User: The target is a GCN5-related N-acetyltransferase from Vibrio: MAITNIDDAMWPGILAVQHEMYTEVAPEKLAVLQSKWRHSPQSCFVFRTGDKVDAYVIAHTWNRAQPPKLHKELPSDCAGETLFLHDLAVSNRVAGRGIGSRLVKRIVDVGVALNCAEIRLVSVQESAAFWERHGFTPLADVEVSECYGEGACVMRRTLHSF

The starting design is an 88-residue minibinder: MLERIIIVDDRIVIVFTDGRWFFLEFKNEKKAEKFLKKLSKFVKKELKKKKNEKGVSMEEVLEFIEKERKKNKDDNGFKIFNEYSSSQ

Structure prediction before any mutation:
């Protein structure tokens, strides 16, 4: 069982986890997720058991105050000092084992390694406590597109900046 | 060559000028802090040996880390994770 960066062969497994976890909201298309991965491959991971993908995280660098638009490929000029944690999904098969927390810690460490100033994400109300345990706090001043759903807010963790 | 050493909670992130990095995960923050002091002393000593003309290589850092792992079983409670940038 290991956390690894993503390669091409893993995408069917990633989509399987995505479809398992996104039943009430339209899942993003493969091309959209891959645009983020291709932009920032160093901050995208899976958790695997053998060849089976049990969880994934997609994060990418970003330079804008507003979160990326859902269902859209990243703009070509979006790299910056923010690491945007776009998507984290853990299959119910492995729920409750701390895998989500392990993936978040990996993203924090990558953000530090890439010299990012901060990590941002969009959280729904139910997940806020989880993110707060990982050092994220709400940013009330940032508008969130309706496409993220009601009650969504941007959360941020400031990274060590020297 | 070694560029940055950063402590993050119970982990130490070590970054090199060519974009490679890895991190060490410790039992707790105090263990990480203790190791950071040892690593910092090592780096300082190596830079003086080189008269500050060359940096400390990844191989030299890894060799130091392995030596420290062998010294004490209780203090060998850290894990090494290699996170390289995807090379073209």
């Amino acid at each position: 069982m290991a956390i690894t960066n993503i390669d091409d062969a893993m995408w069917p497994g990633i989509l399987a986890v995505q479809h398992e976890m996104y039943t009430e909201v339209a899942p993003e298309k493969l091309a959209v997720l891959q645009s983020k991965w291709r932009h920032s491959p160093q901050s995208c991971f899976v958790f695997r058991t053998g060849d089976k993908v049990d969880a994934y995280v997609i994060a990418h660098t970003w330079n804008r105050a507003q979160p990326p638009k859902l269902h859209k490929e990243l703009p070509s000029d979006c790299a910056g000092e923010t690491l945007f944690l776009h998507d984290l999904a853990v299959s119910n098969r492995v729920a409750g084992r701390g895998i989500g927390s392990r993936l978040v810690k990996r993203i924090v460490d990558v953000g530090v390694a890439l010299n990012c100033a901060e990590i941002r994400l969009v959280s729904v109300q139910e997940s806020a406590a989880f993110w707060e345990r990982h050092g994220f706090t709400p940013l009330a001043d940032v508008e969130v597109s309706e496409c993220y759903g009601e009650g969504a807010c941007v959360m941020r963790r400031t990274l060590h900046s020297f | 060559m070694l560029e940055r050493i950063i402590i993050v909670d119970d982990r130490i992130v070590i970054v090199f000028t060519d974009g490679r990095w890895f991190f060490l995960e410790f039992k707790n923050e105090k263990k990480a802090e203790k190791f950071l002091k040892k690593l910092s002393k090592f780096v300082k000593k190596e830079l003086k040996k080189k008269k500050n003309e060359k940096g400390v290589s990844m191989e030299e850092v890894l060799e130091f880390i392995e030596k420290e792992r062998k010294k004490n079983k209780d203090d060998n409670g850290f894990k090494i994770f290699n996170e390289y940038s995807s090379s073209q």

How does it sit?

Reply: All structures and outcomes here are computed predictions, not measurements. The binder lays a four-stranded sheet against the target helix spanning Lys105 to Leu114. Binder Ile6, Val8, Val13, Val15 and Trp21 cover a nonpolar patch around target Val112 and Ala113, while binder Arg4 hydrogen-bonds to the backbone of those two residues. Binder Asp9, Arg11 and Glu83 form salt bridges with target Arg157, Asp109 and Arg106, respectively. Every residue numbered above 88 is the target's.

User: What does S40V/I65V/F81W do? Binder Ser40 and Ile65 sit in helices with no steady target contact, and Phe81, on strand 4, grazes Arg106.

Reply: Predicted binding is essentially unchanged, so the starting design remains the incumbent. Neither valine engages the target, and Trp81 only brushes Arg106, probably too lightly to matter.

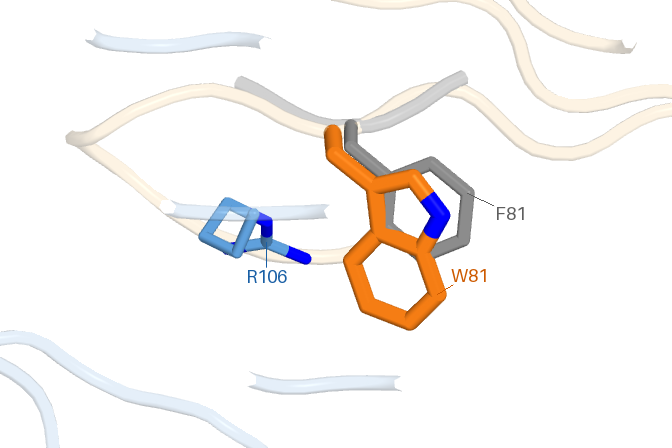
F81W beside target Arg106, with the old side chain gray, the new one orange and the target blue. Here and below, any dashes link polar atoms that lie close in one sampled model; the discussion ignores those that don't recur across predictions.

User: And V15Y/Y84H/S86H? Binder Val15, on strand 2, rests on Ala113, while Tyr84 and Ser86 make no lasting contact.

Reply: This variant is predicted to diminish binding sharply, and has no reliable pose. Tyrosine may be too bulky for valine's place, though the two histidines could contribute.

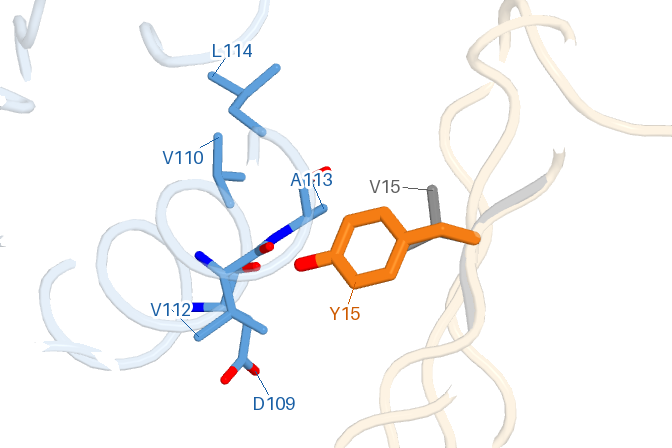
V15Y laid onto the earlier pose, near target Val112, Ala113 and Leu114.

User: What about R4M? Besides its backbone hydrogen bonds, Arg4 on strand 1 leans against Asn115.

Reply: That single change is predicted to diminish binding greatly, leaving the binder's placement uncertain. Arginine can donate hydrogen bonds to the exposed carbonyls at a helix's end. Methionine's side chain cannot, so an anchor is probably lost.

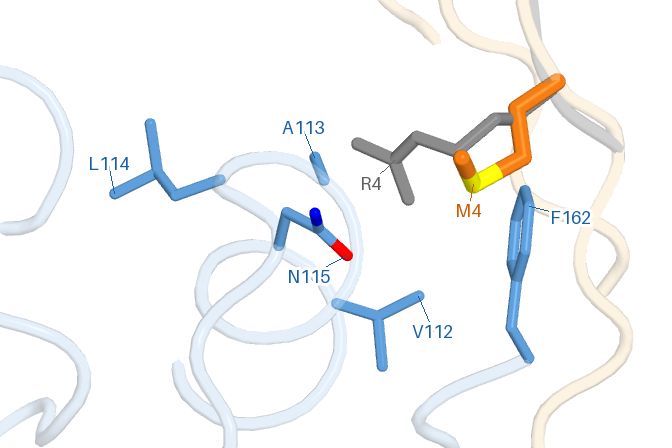
R4M laid onto the earlier pose, near target Val112, Ala113 and Asn115.

User: How does R11S fare? Arg11, on strand 2, pairs with Asp109 but also lies against the like-charged Lys105.

Reply: Predicted binding holds about level, and the incumbent stays. Ser11 hydrogen-bonds to Asp109. In this background, that bond and relief from repulsion may offset the lost salt bridge.

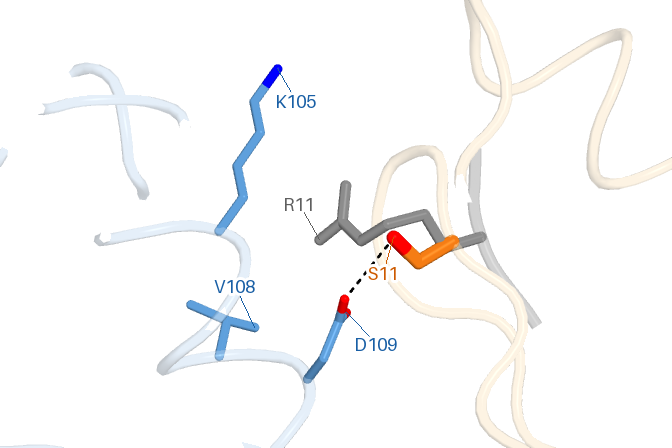
R11S with target Lys105, Val108 and Asp109.

User: And V8T, where the strand 1 valine sits against Val112?

Reply: It is predicted to diminish binding. Thr8 only skims Val108, Asp109, Val112 and Arg157, and the Glu83 salt bridge to Arg106 disappears. Threonine has valine's shape with a hydroxyl replacing a methyl, so this spot seems to favor nonpolar packing.

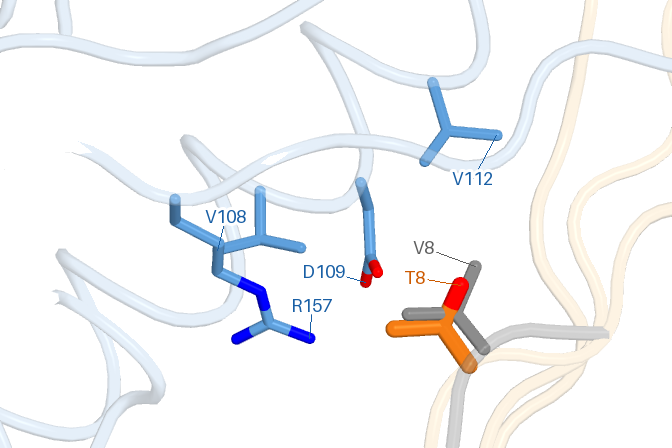
V8T among target Val108, Asp109, Val112 and Arg157.

User: Take F23Y/E83A/Y84S. Phe23 on strand 3 and Glu83 on strand 4 both press against Arg106, and Tyr84 has no steady partner.

Reply: No clear shift in binding is predicted, so these are not kept. Tyr23 still lies on Arg106, Ala83 loses contact, and Ser84 grazes target Thr4 and Asn5. The Glu83 salt bridge looks dispensable, at least in this combination.

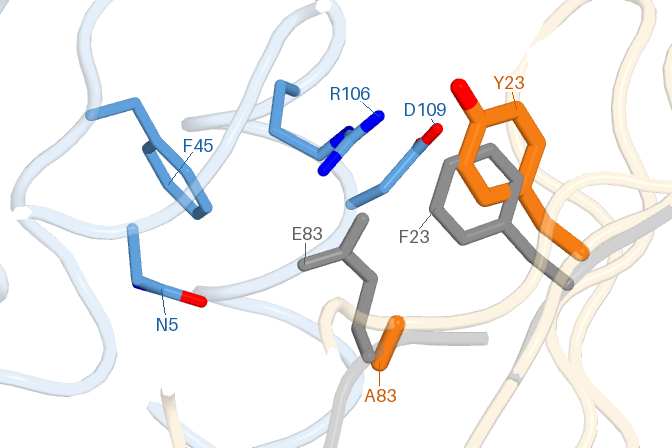
F23Y and E83A with target Asn5, Phe45, Arg106 and Asp109.

User: What of K79E/F81W/N82E, all on strand 4? Only Phe81 reaches the target, just brushing Arg106.

Reply: The trio is predicted to boost binding and becomes the incumbent. None of the new side chains makes a steady contact, while binder Trp21 shifts from target Gln42 and Leu114 toward Asp109. Contacts do not readily explain the gain. Added negative charge may suit the target's Lys105 and Arg106, but no single change can be credited.

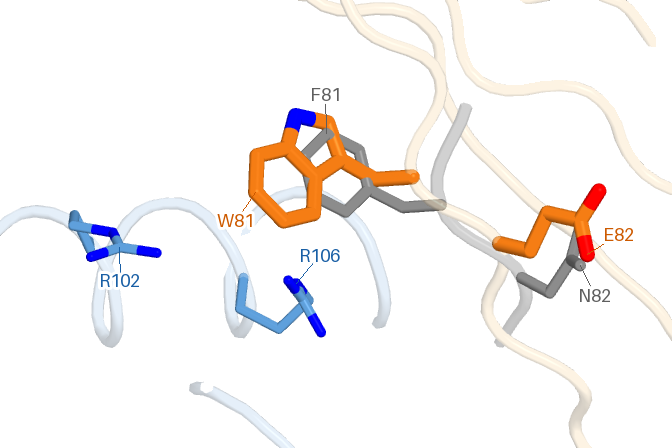
F81W and N82E near target Arg102 and Arg106.

User: On that incumbent, what does R4Y/R11L/E83Q do? Arg4 holds the helix end, Arg11 pairs with Asp109, and Glu83 now has no steady contact.

Reply: The variant is predicted to diminish binding severely, with no dependable pose. Losing Arg4 could suffice, as R4M suggests, and leucine also offers Asp109 no polar partner.

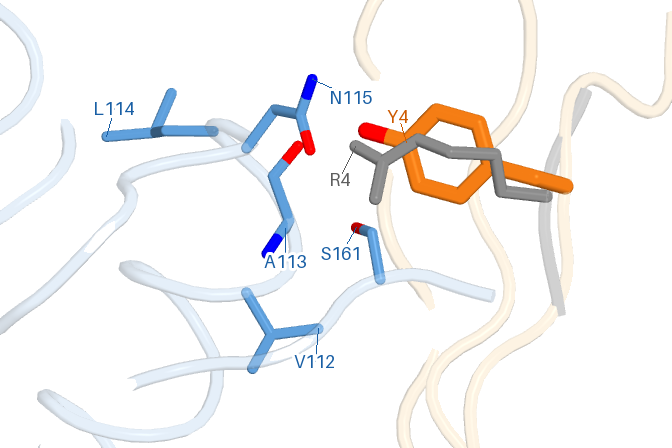
R4Y laid onto the earlier pose, near target Val112, Ala113 and Asn115.

User: And V15I/F23Y/Y84L? Val15 meets Ala113, Phe23 meets Arg106, and Tyr84 now grazes target Asn5.

Reply: Together they are predicted to diminish binding substantially. Ile15 still meets Ala113 and Leu84 settles on Arg106, but Tyr23 only skims Arg106 and Asp109, and binder Val13 loses Ala113. The larger isoleucine may prop the sheet away from the helix, though that change is not isolated.

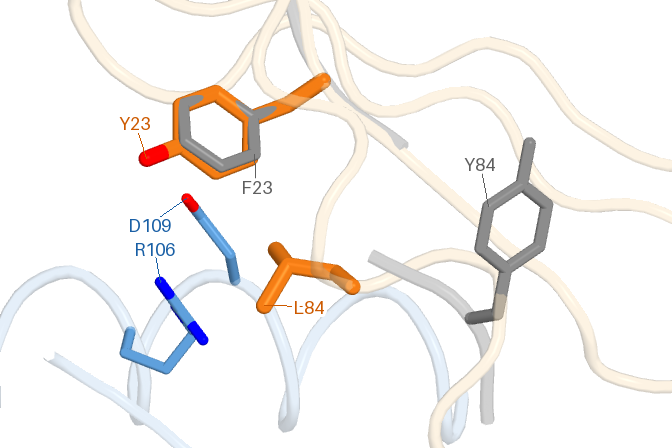
Y84L and F23Y near target Arg106 and Asp109, with the old binder laid onto the new pose.

User: How about V8Y/D9L/V13R? Val8 touches Val112, the loop residue Asp9 pairs with Arg157, and Val13 on strand 2 contacts Asp109, Val112 and Ala113.

Reply: These changes are predicted to diminish binding drastically, and no trustworthy pose emerges. They remove a salt bridge and put large side chains where small ones fit, either of which could be responsible.

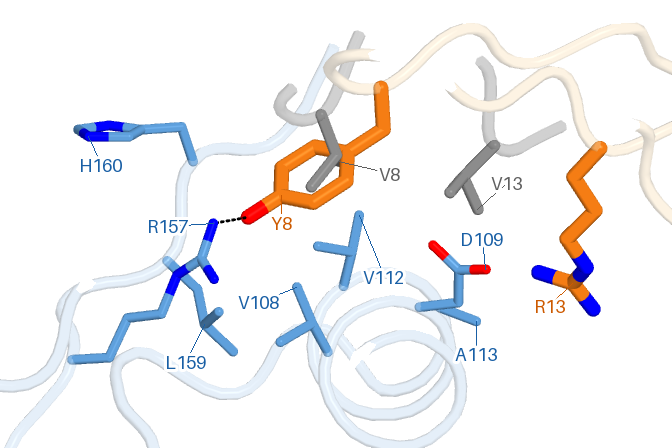
V8Y and V13R with target residues including Asp109, Val112, Ala113 and Arg157.

User: What happens with R4F/V15I/F23M, replacing the contacts to the helix end, Ala113 and Arg106?

Reply: The combination is predicted to diminish binding heavily, leaving the pose unresolved. Phenylalanine cannot supply Arg4's hydrogen bonds, a plausible cause whatever the other changes do.

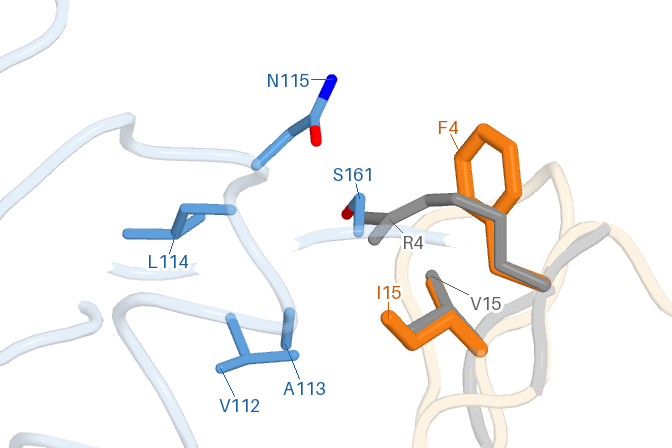
R4F and V15I laid onto the earlier pose, near target Val112, Ala113 and Asn115.

User: And R4H/V8H/D9N? The old residues engage the helix end, Val112 and Arg157.

Reply: This set is predicted to diminish binding steeply, without a credible pose. Histidine probably lacks arginine's reach at position 4 and is too polar or large at 8, while asparagine lacks Asp9's charge. Their effects cannot be separated.

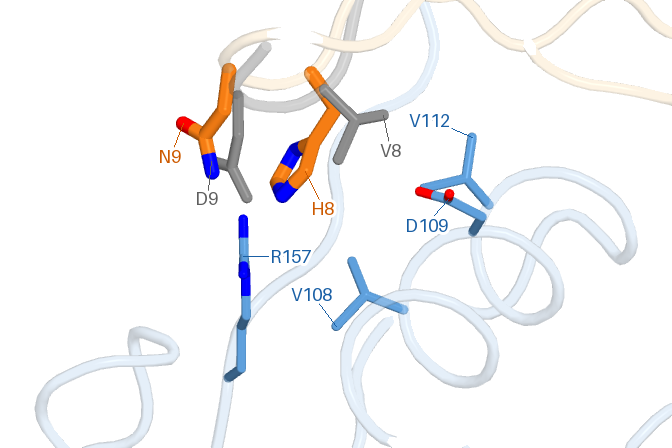
V8H and D9N laid onto the earlier pose, near target Val108, Asp109, Val112 and Arg157.

User: Consider R4Y/V15I/F23L, again at the residues touching the helix end, Ala113 and Arg106.

Reply: It is predicted to diminish binding by a wide margin, and the docking is uncertain. Every variant so far lacking Arg4 shares that fate, pointing to the missing hydrogen bonds, although Ile15 and Leu23 may add to the loss.

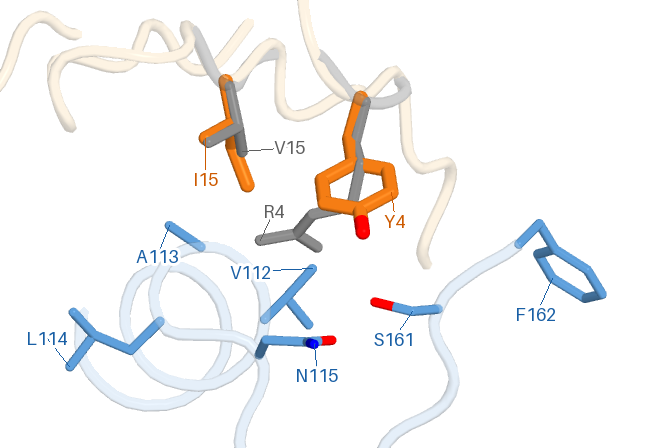
R4Y and V15I laid onto the earlier pose, near target Val112, Ala113 and Asn115.

User: What does R11S do on the present incumbent? Arg11 still pairs with Asp109 beside Lys105.

Reply: Here it is predicted to diminish binding strongly, unlike before. Ser11 again hydrogen-bonds to Asp109, while binder Trp21 leaves Asp109 and returns to target Gln42 and Leu114. Arg11 may support the arrangement reached with the strand 4 changes, but the contacts leave the size of the drop unexplained.

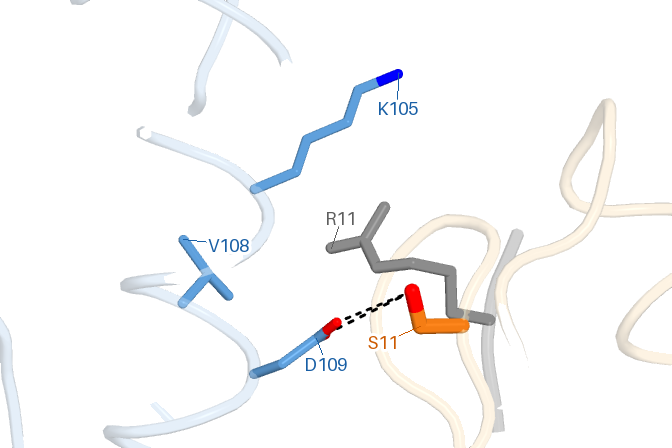
R11S in the updated binder, with target Lys105, Val108 and Asp109.

User: And F23R, where the phenylalanine lies against Arg106?

Reply: This change is predicted to boost binding and joins the incumbent. Arg23 keeps the packing against Arg106 and adds a salt bridge to Asp109, while binder Asp10 gains one with Lys105. Those pairings apparently outweigh having two positive side chains close together.

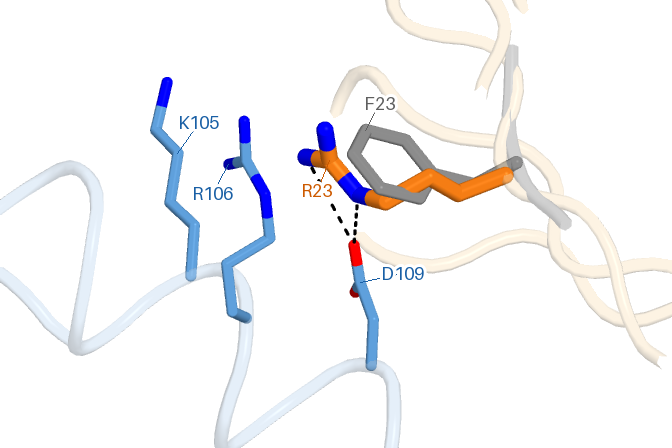
F23R with target Lys105, Arg106 and Asp109.

User: What about E83M? Glu83 has no steady contact in this incumbent.

Reply: Predicted binding hardly moves, and Glu83 stays. Met83 does not engage the target either, which likely explains the indifference, although binder Glu25 picks up a salt bridge with Arg106.

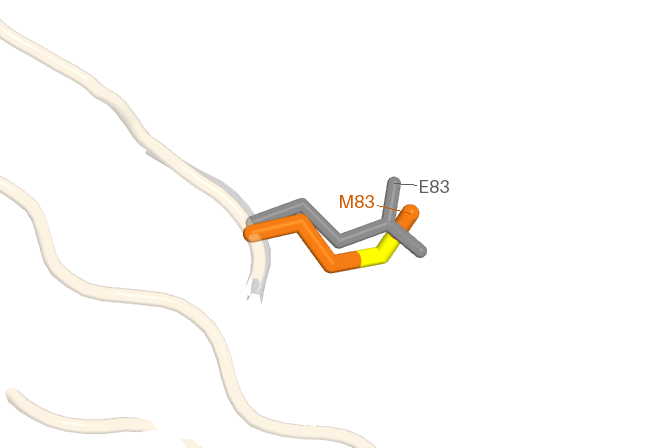
E83M, with no target residue close enough to be drawn.

User: And S86K? This loop serine lightly touches target Gln42 and Leu114.

Reply: Binding is predicted to stay much the same, so the incumbent stands. Lys86 lies against Leu114, but a flexible side chain at the rim probably adds little.

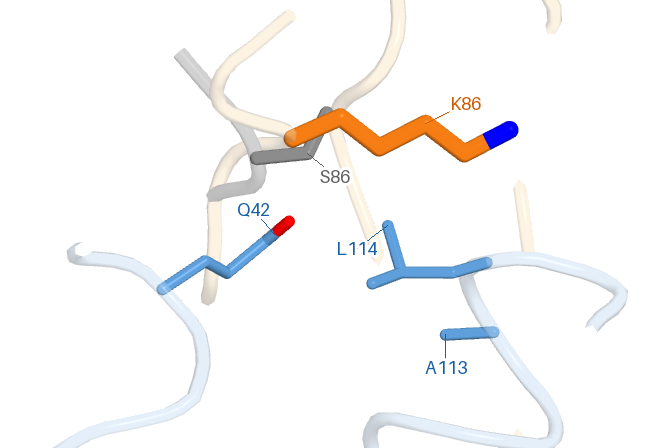
S86K near target Gln42, Ala113 and Leu114.

User: Which design comes out best overall?

Reply: The one carrying F23R/K79E/F81W/N82E, which together are predicted to boost binding greatly over the start: MLERIIIVDDRIVIVFTDGRWFRLEFKNEKKAEKFLKKLSKFVKKELKKKKNEKGVSMEEVLEFIEKERKKNKDDNGFEIWEEYSSSQ

Its confidently modelled interface keeps the original nonpolar core. Binder Asp10 and Glu25 pair with Lys105, and Glu82 now pairs with Arg106. Binder Tyr84 hydrogen-bonds to Arg106 and rests on target Phe45, while binder Gln88 meets target Pro41.

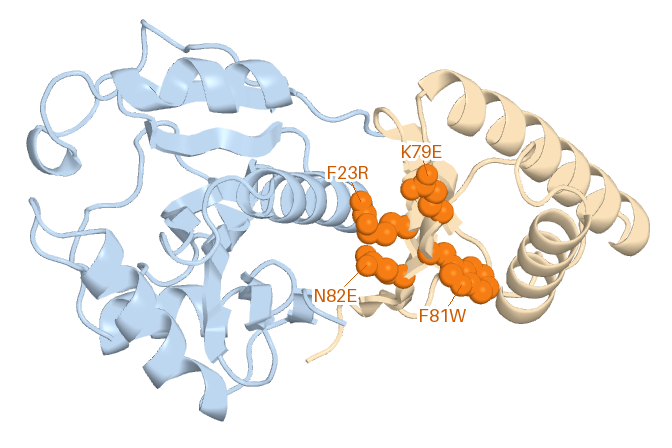
The final complex, with the target pale blue, the binder pale orange and side chains that differ from the start as orange spheres.

User: So what does this target want from a binder?

Reply: The predictions favor arginine at binder position 4, hydrogen-bonding to the backbone of target Val112 and Ala113. Over those residues they favor compact nonpolar side chains, Ile6, Val8, Val13 and Val15, with Trp21 alongside. They also favor matched charges: binder Arg11 and Arg23 for target Asp109, and acidic residues at 9, 10, 25 and 82 for target Arg157, Lys105 and Arg106. Positions 83 and 86 look more tolerant.

They argue against replacing Arg4, making position 8 polar, or shortening Arg11 once the strand 4 changes are present. Larger residues at 8, 13 and 15 also look unfavorable, though that evidence comes only from combined changes.